# Swaps in a minibinder against a Thermus thermophilus HPt domain

The target is an HPt domain-containing protein from Thermus thermophilus.

Target sequence: MGTRLRKDLSRSRSALMRALKRAEQALEAKDDATALKAGHTIAALAGAILKMVEVVSLEDRIQELEARVKELASARMGPGRKTA

Starting binder: MSDREIIRELRELQERLQQQAGSAEELARVLKEAPEDEEEKEEVEEAVAIIMRVMVYLRERARRLEEEE

Predicted structure:
Amino acid sequence: MGTRLRKDLSRSRSALMRALKRAEQALEAKDDATALKAGHTIAALAGAILKMVEVVSLEDRIQELEARVKELASARMGPGRKTA
Amino acid sequence: MSDREIIRELRELQERLQQQAGSAEELARVLKEAPEDEEEKEEVEEAVAIIMRVMVYLRERARRLEEEE
């Protein structure tokens, strides 16, 4: 959850994915040092993208669990004494 | 940088990417349980595909350098 956080992460992921694709093209460089730098860049970008997805997924699951606990607590407590 | 050093770094990078691919596959399994995370699932799958392509490419490049040795 967190609409602002999800929106910011989505924008960042899109930018990182574009950078990842650009770095993949640099792997074809004839110069081995350039290809290695592109490889390290790819690893860093992939890690950042995966971590961002993980954070969003965990936050969503925590919010679902909190909602379930709240529903169970409400059902068990009830509105108090029965007044019909 | 010598050819042997380049080959070593390519192999280390391949190992790092292998670990990331494993982590990405685990994350993809978690995302299957939350269908509303379709966008995130697609991003993970695309990242895995890129990682796999890169690992194949790096292995091939390292092998060519070894043959020139």

Every structure and binding effect described here was computed, not measured.

## 1. Q20K, L27E, D37V

This mutant ranked lower than the starting design, which remained the incumbent, or best design so far. No reliable bound model emerged. Binder Q20 had hydrogen-bonded to the backbone of target A43, and binder L27 had rested against target L50, V53 and E54. A glutamate beside that partly hydrophobic, partly acidic patch was plausibly costly, outweighing any relief from removing binder D37 near target D60.

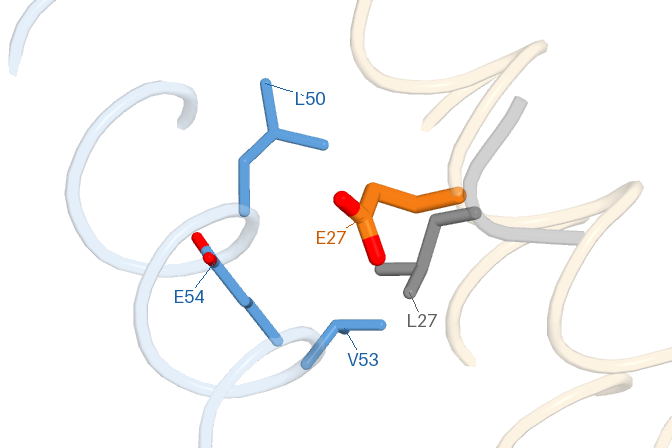
Binder L27E with target L50, V53 and E54, showing the old side chain in gray, the new one in orange and target residues in blue. Each close-up shows one of several predicted models, with close polar atoms joined by dashes; the text counts only contacts that most of the models share.

## 2. E40M, Y57V

The pair came out ahead in the prediction and became the incumbent. On the binder's second helix, M40 gave up the glutamate's salt bridges to target R6 and R13 but lay against target R13, V53 and V56. Methionine may suit those valines better than a charge does. Binder V57 still touched target L27, without the tyrosine's hydrogen bond to its backbone. Neither swap could be credited alone.

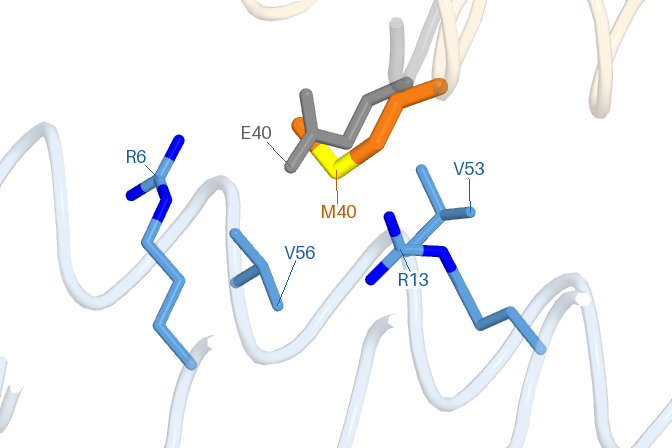
Binder E40M beside target R6, R13, V53 and V56.

## 3. E43D

The predicted effect was positive, and the swap was kept. Binder E43 had formed a salt bridge with target R13, whereas the shorter aspartate held no consistent contact in this model. The binder also shifted on the target. The contacts did not explain the gain.

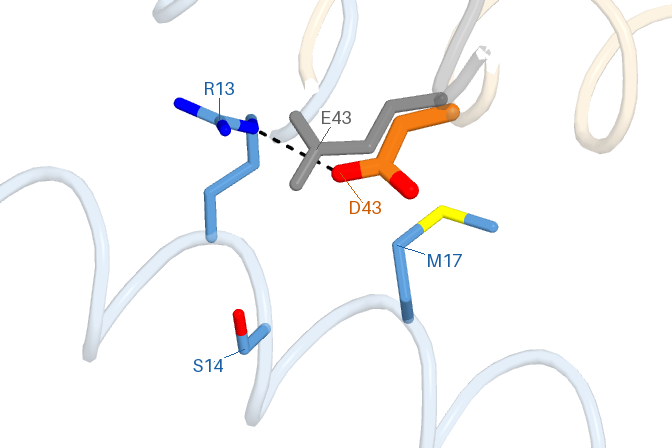
Binder E43D near target R13, S14 and M17.

## 4. E36S, I51L

This mutant ranked higher and took over as the incumbent. Binder loop position 36 had no lasting target contact before or after. Binder I51 had by now lost its initial contact with target A46, and leucine restored it, perhaps because branching farther from the backbone fitted better. The binder moved again, bringing its R16 against target A43 and its L27 against target E54, so the benefit may have been spread out.

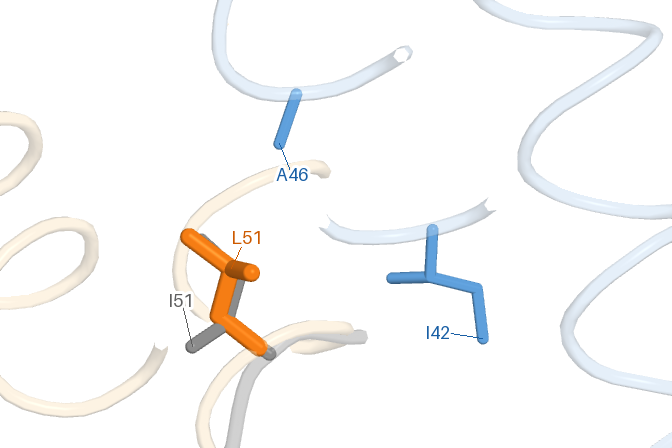
Binder I51L with target I42 and A46.

## 5. E9Q, L27F, D43E

The prediction was essentially unchanged, and the incumbent stayed. Binder Q9 still met target L36, and binder F27 covered target V53 and E54 as leucine had. In the incumbent's current pose, binder D43 touched target M17 and formed a salt bridge with target R13, and glutamate did the same. Each replacement thus kept its predecessor's partners.

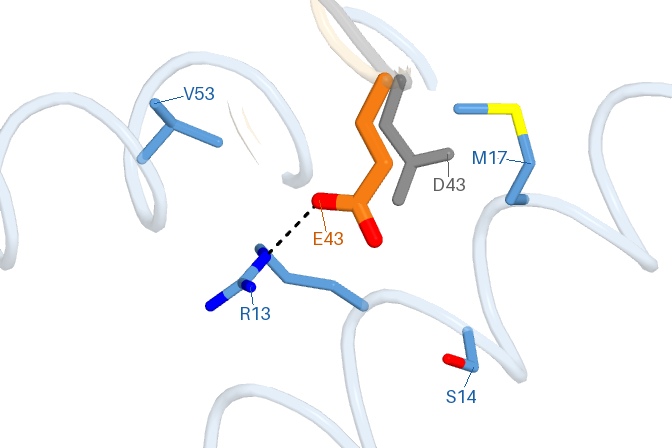
Binder D43E among target R13, S14, M17 and V53.

## 6. L13V, L51A

These swaps came out far behind in the prediction and were dropped. Binder V13 retained the leucine's contacts with target G39 and H40, but binder A51 no longer reached target A46. Small target residues probably need a sizeable partner to fill the space above them. That made L51A the clearer suspect, although valine's weaker helix preference could also have mattered.

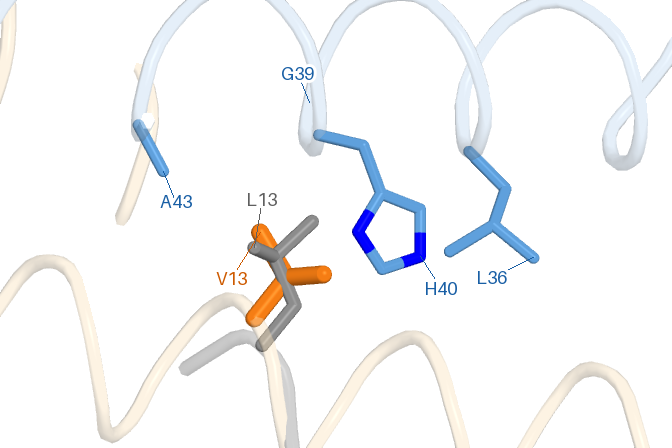
Binder L13V facing target L36, G39, H40 and A43.

## 7. L27F, L65V

The predicted effect was strongly negative, leaving the incumbent in place. Binder F27 again contacted target V53 and E54, while V65, near the binder's C-terminus, only grazed target D32, which leucine had leaned on. Because L27F had been tolerated in mutant 5, the shorter, β-branched residue at 65 was the likelier cause.

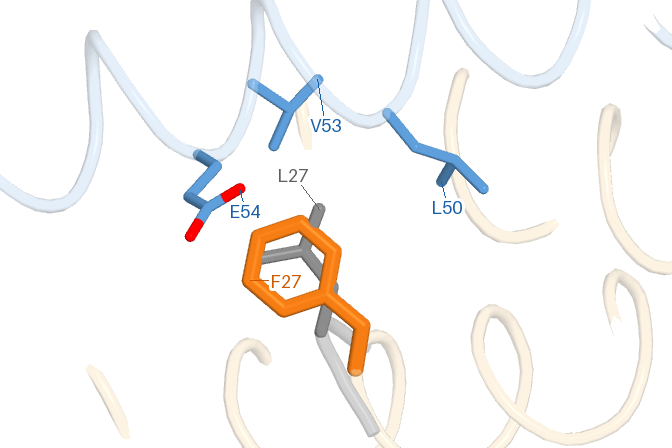
Binder L27F against target L50, V53 and E54.

## 8. L27H, V54F

This mutant ranked far lower and was discarded. Its placement on the target was too uncertain to read new contacts. Binder V54 had fitted against target L27 and I42, where a phenyl ring may have lacked room. Histidine also put a more polar group at binder position 27, previously beside target V53 and E54. Either could have disrupted the fit.

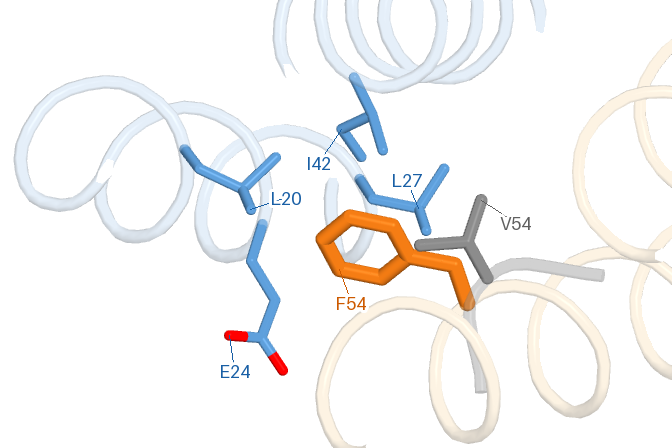
Binder V54F with target L20, E24, L27 and I42.

## 9. Q20Y, L58M

The pair fell behind the incumbent in the prediction and was not kept. Binder Y20 reached target L50 but lost the glutamine's hydrogen bond to the backbone of target A43. Binder M58 settled on target A35 and L36, where leucine had only brushed target L27 and A35. The added packing apparently did not repay the lost polar anchor.

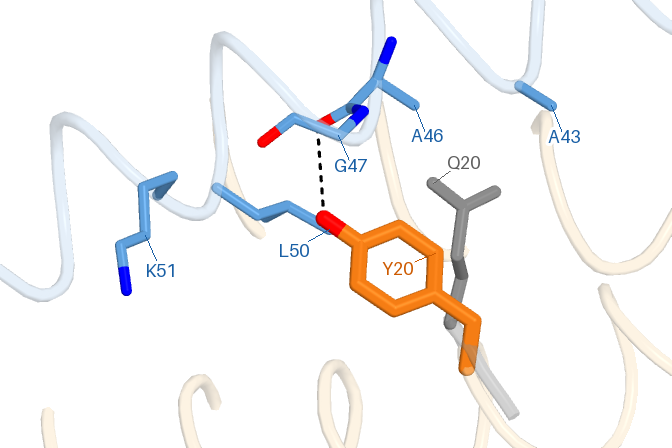
Binder Q20Y near target A43, A46, G47, L50 and K51.

## 10. R16Y, A47T, V54S

Together these ranked higher and formed the next incumbent. Binder A47 had hardly reached target M17 and L20, whereas threonine nestled against target L20, A46 and L50. Binder Y16 kept the contact with target A43, and binder S54 retained target I42 while releasing target L27. Modest extra bulk at 47, filling a hydrophobic gap, was the most evident explanation, though it was not isolated.

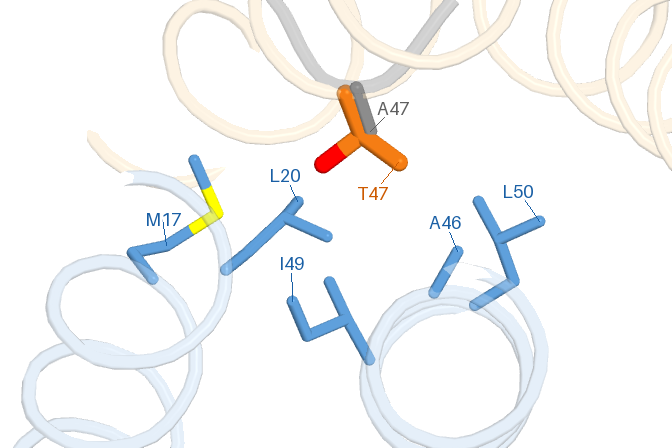
Binder A47T among target M17, L20, A46, I49 and L50.

## 11. V44F

This swap came out level in the prediction, so valine stayed. Binder F44 added target L50 to the existing contact with target V53. The site evidently had room for a ring, but covering more hydrophobic surface brought no clear predicted benefit.

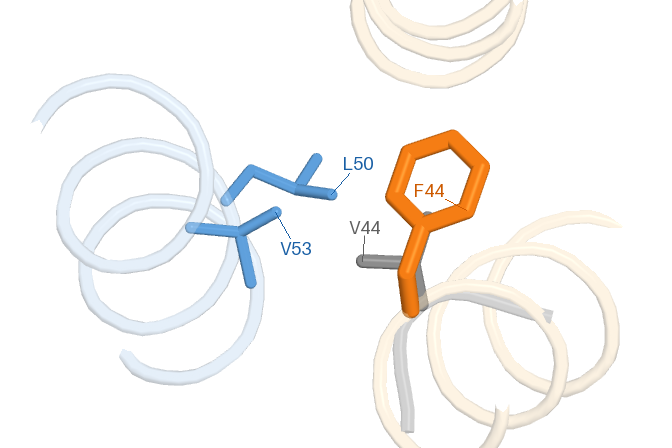
Binder V44F beside target L50 and V53.

## 12. Q20Y, M40L

The predicted effect was negative, and the incumbent held. Binder L40 kept the methionine's partners, target R13, V53 and V56. Binder Y20 lay over target A43 and G47, again without the backbone hydrogen bond. A second setback sharing that loss strengthened the case for glutamine, without clearing M40L.

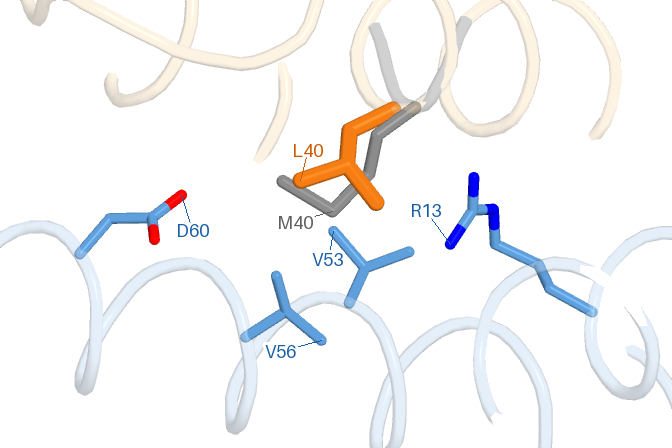
Binder M40L with target R13, V53, V56 and D60.

## 13. L10M, Q14M, P35G

The mutant ranked alongside the incumbent and was not adopted. Binder M10 touched target D32 as well as the leucine's partner, target L36. Binder position 14 made no persistent target contact with either side chain, and glycine in the binder's loop removed only a glancing contact between P35 and target E64. These edges of the interface appeared permissive.

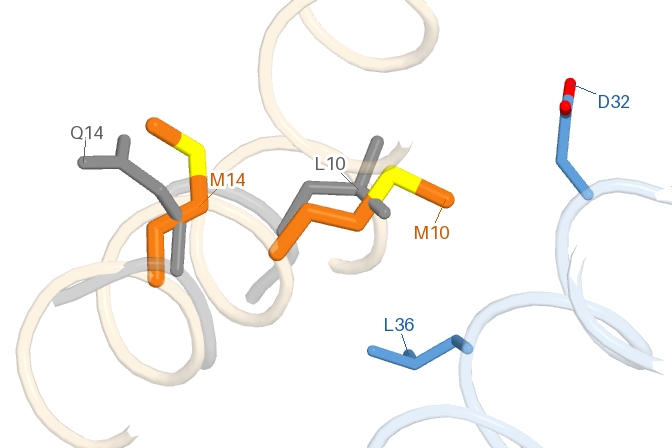
Binder L10M and Q14M, shown with target D32 and L36.

## 14. E9L, L31I, L58A

The predicted effect was neutral, and none was carried forward. Binder L9 met target L36 as glutamate had, and binder I31 sat more firmly on target V53. Binder A58 lost the leucine's contact with target L27. Either that contact mattered little or the other swaps offset its loss.

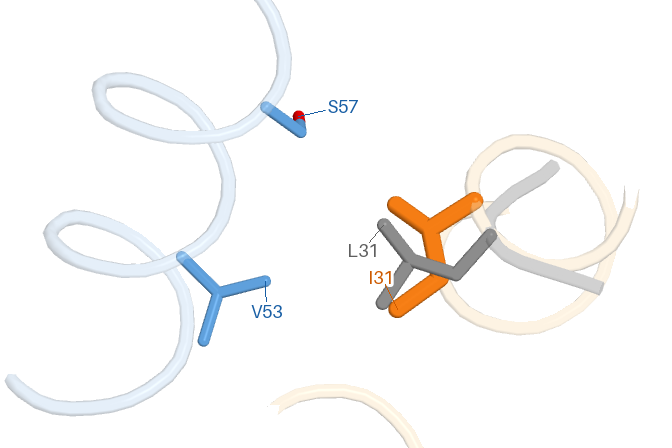
Binder L31I near target V53 and S57.

## 15. Y16K, V57N

This pair drew even in the prediction, and the incumbent remained. Binder K16 rested on target A43, as arginine and tyrosine had, suggesting that a ring was unnecessary there. Binder N57 kept target L27 and added a hydrogen bond to target E28. At an exposed edge, such a bond may merely replace one with water.

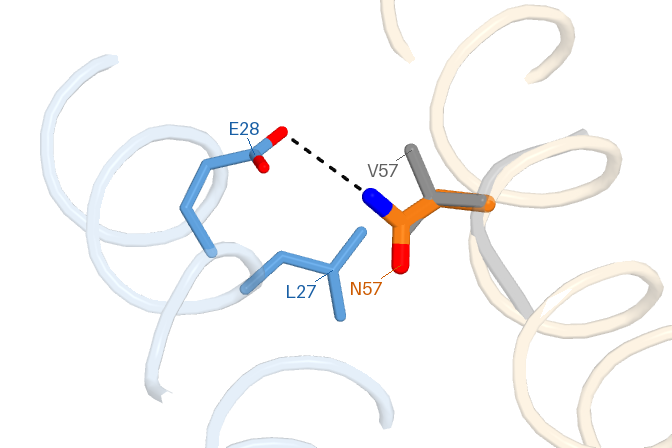
Binder V57N with target L27 and E28.

## 16. L10F, V44L

The ranking hardly moved, so both swaps were set aside. Binder F10 spread from target L36 onto target D32 and A35, while binder L44 only skimmed target L50 and V53. A gain and a loss could have cancelled, though mutants 11 and 13 suggested that both positions were simply tolerant.

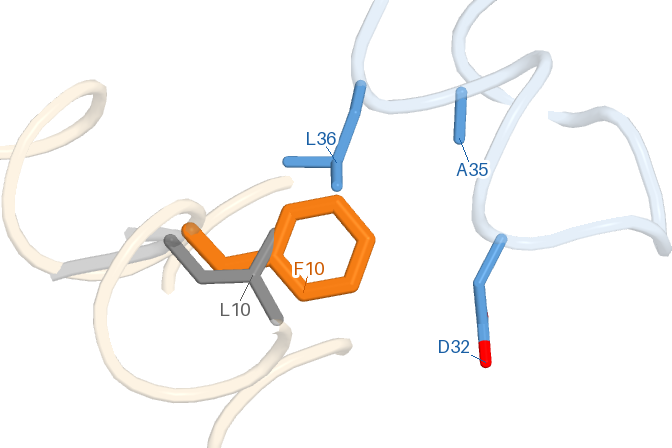
Binder L10F over target D32, A35 and L36.

## 17. A24E, M40W

This mutant ranked far below the incumbent and was rejected. Binder W40 added target L9 and M52 to the methionine's contacts, while binder E24 still sat against target L50. Pressing a carboxylate onto leucine probably carried a desolvation cost, and tryptophan may have crowded its site. The broader contact did not rescue the pair.

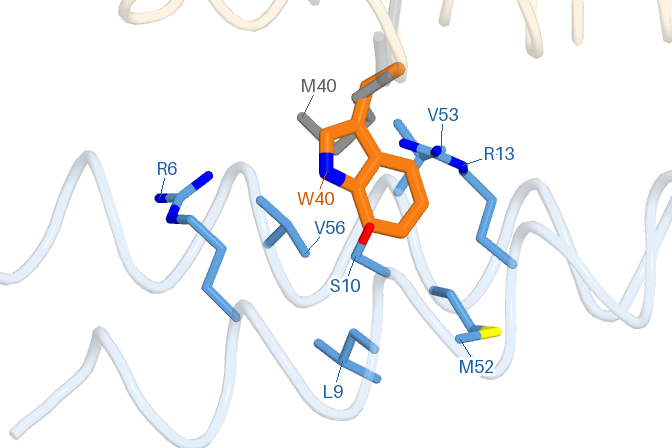
Binder M40W among target R6, L9, S10, R13, M52, V53 and V56.

## 18. T47W, R61N

The prediction put these swaps far behind, and the incumbent stood. No dependable bound arrangement was found. Tryptophan may have overfilled the space binder T47 occupied between target L20, A46 and L50. Binder R61 had formed a salt bridge with target D32 and hydrogen bonds to the backbone of target L27 and A29, a network that short, neutral asparagine was unlikely to reproduce.

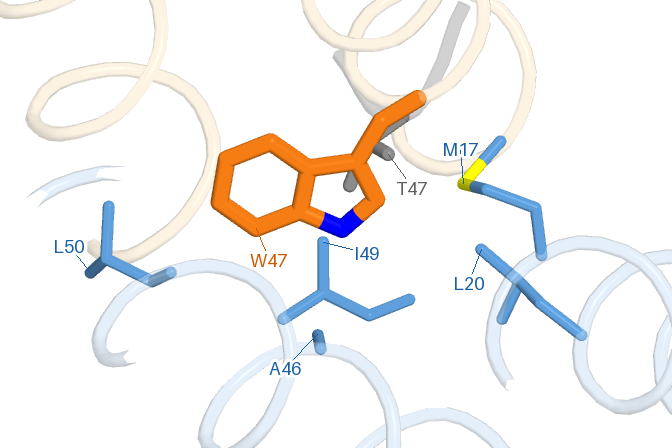
Binder T47W with target M17, L20, A46, I49 and L50.

## The resulting design

Mutant 10 was the best design overall. It carried R16Y, E36S, E40M, E43D, A47T, I51L, V54S and Y57V, and ranked far higher than the start, with a confidently modelled interface.

Final binder: MSDREIIRELRELQEYLQQQAGSAEELARVLKEAPSDEEMKEDVEETVAILMRSMVVLRERARRLEEEE

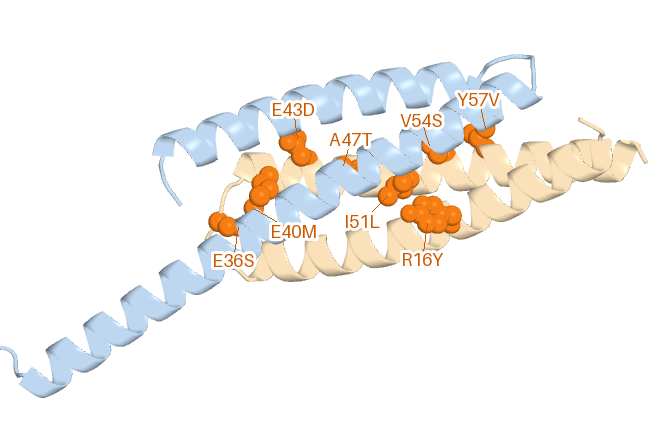
The whole final complex, with the target in pale blue, the binder in pale orange and side chains differing from the start as orange spheres.

## What the predictions favored

The predictions favored two binder helices with closely sized side chains over the target's hydrophobic surface. The preferred set included binder M40 against target V53 and V56, T47 between target L20, A46 and L50, and L51 over target A46. Binder position 54 was best small and 24 best left as alanine. Leucine was favored at binder positions 13 and 65, and a hydrophobic residue at 27. Most swaps came in groups, so these individual preferences remained inferences.

Polar anchors framed that packing: binder Q20 on the backbone of target A43, and binder R61 on target D32 and the nearby backbone. Binder D43, E46 and R53 paired with target R13, K21 and E24, respectively, although the last two pairs were never varied. Binder positions 9, 10, 16, 44 and 57 accepted alternatives with little predicted change.

The predictions argued against acidic residues facing target L50, large rings at binder positions 47 and 54 and possibly 40, shortening binder L51 or L65, and replacing Q20 or R61. Extra contacts alone were a poor guide, and the favored designs matched side-chain size to the available space while keeping those two anchors.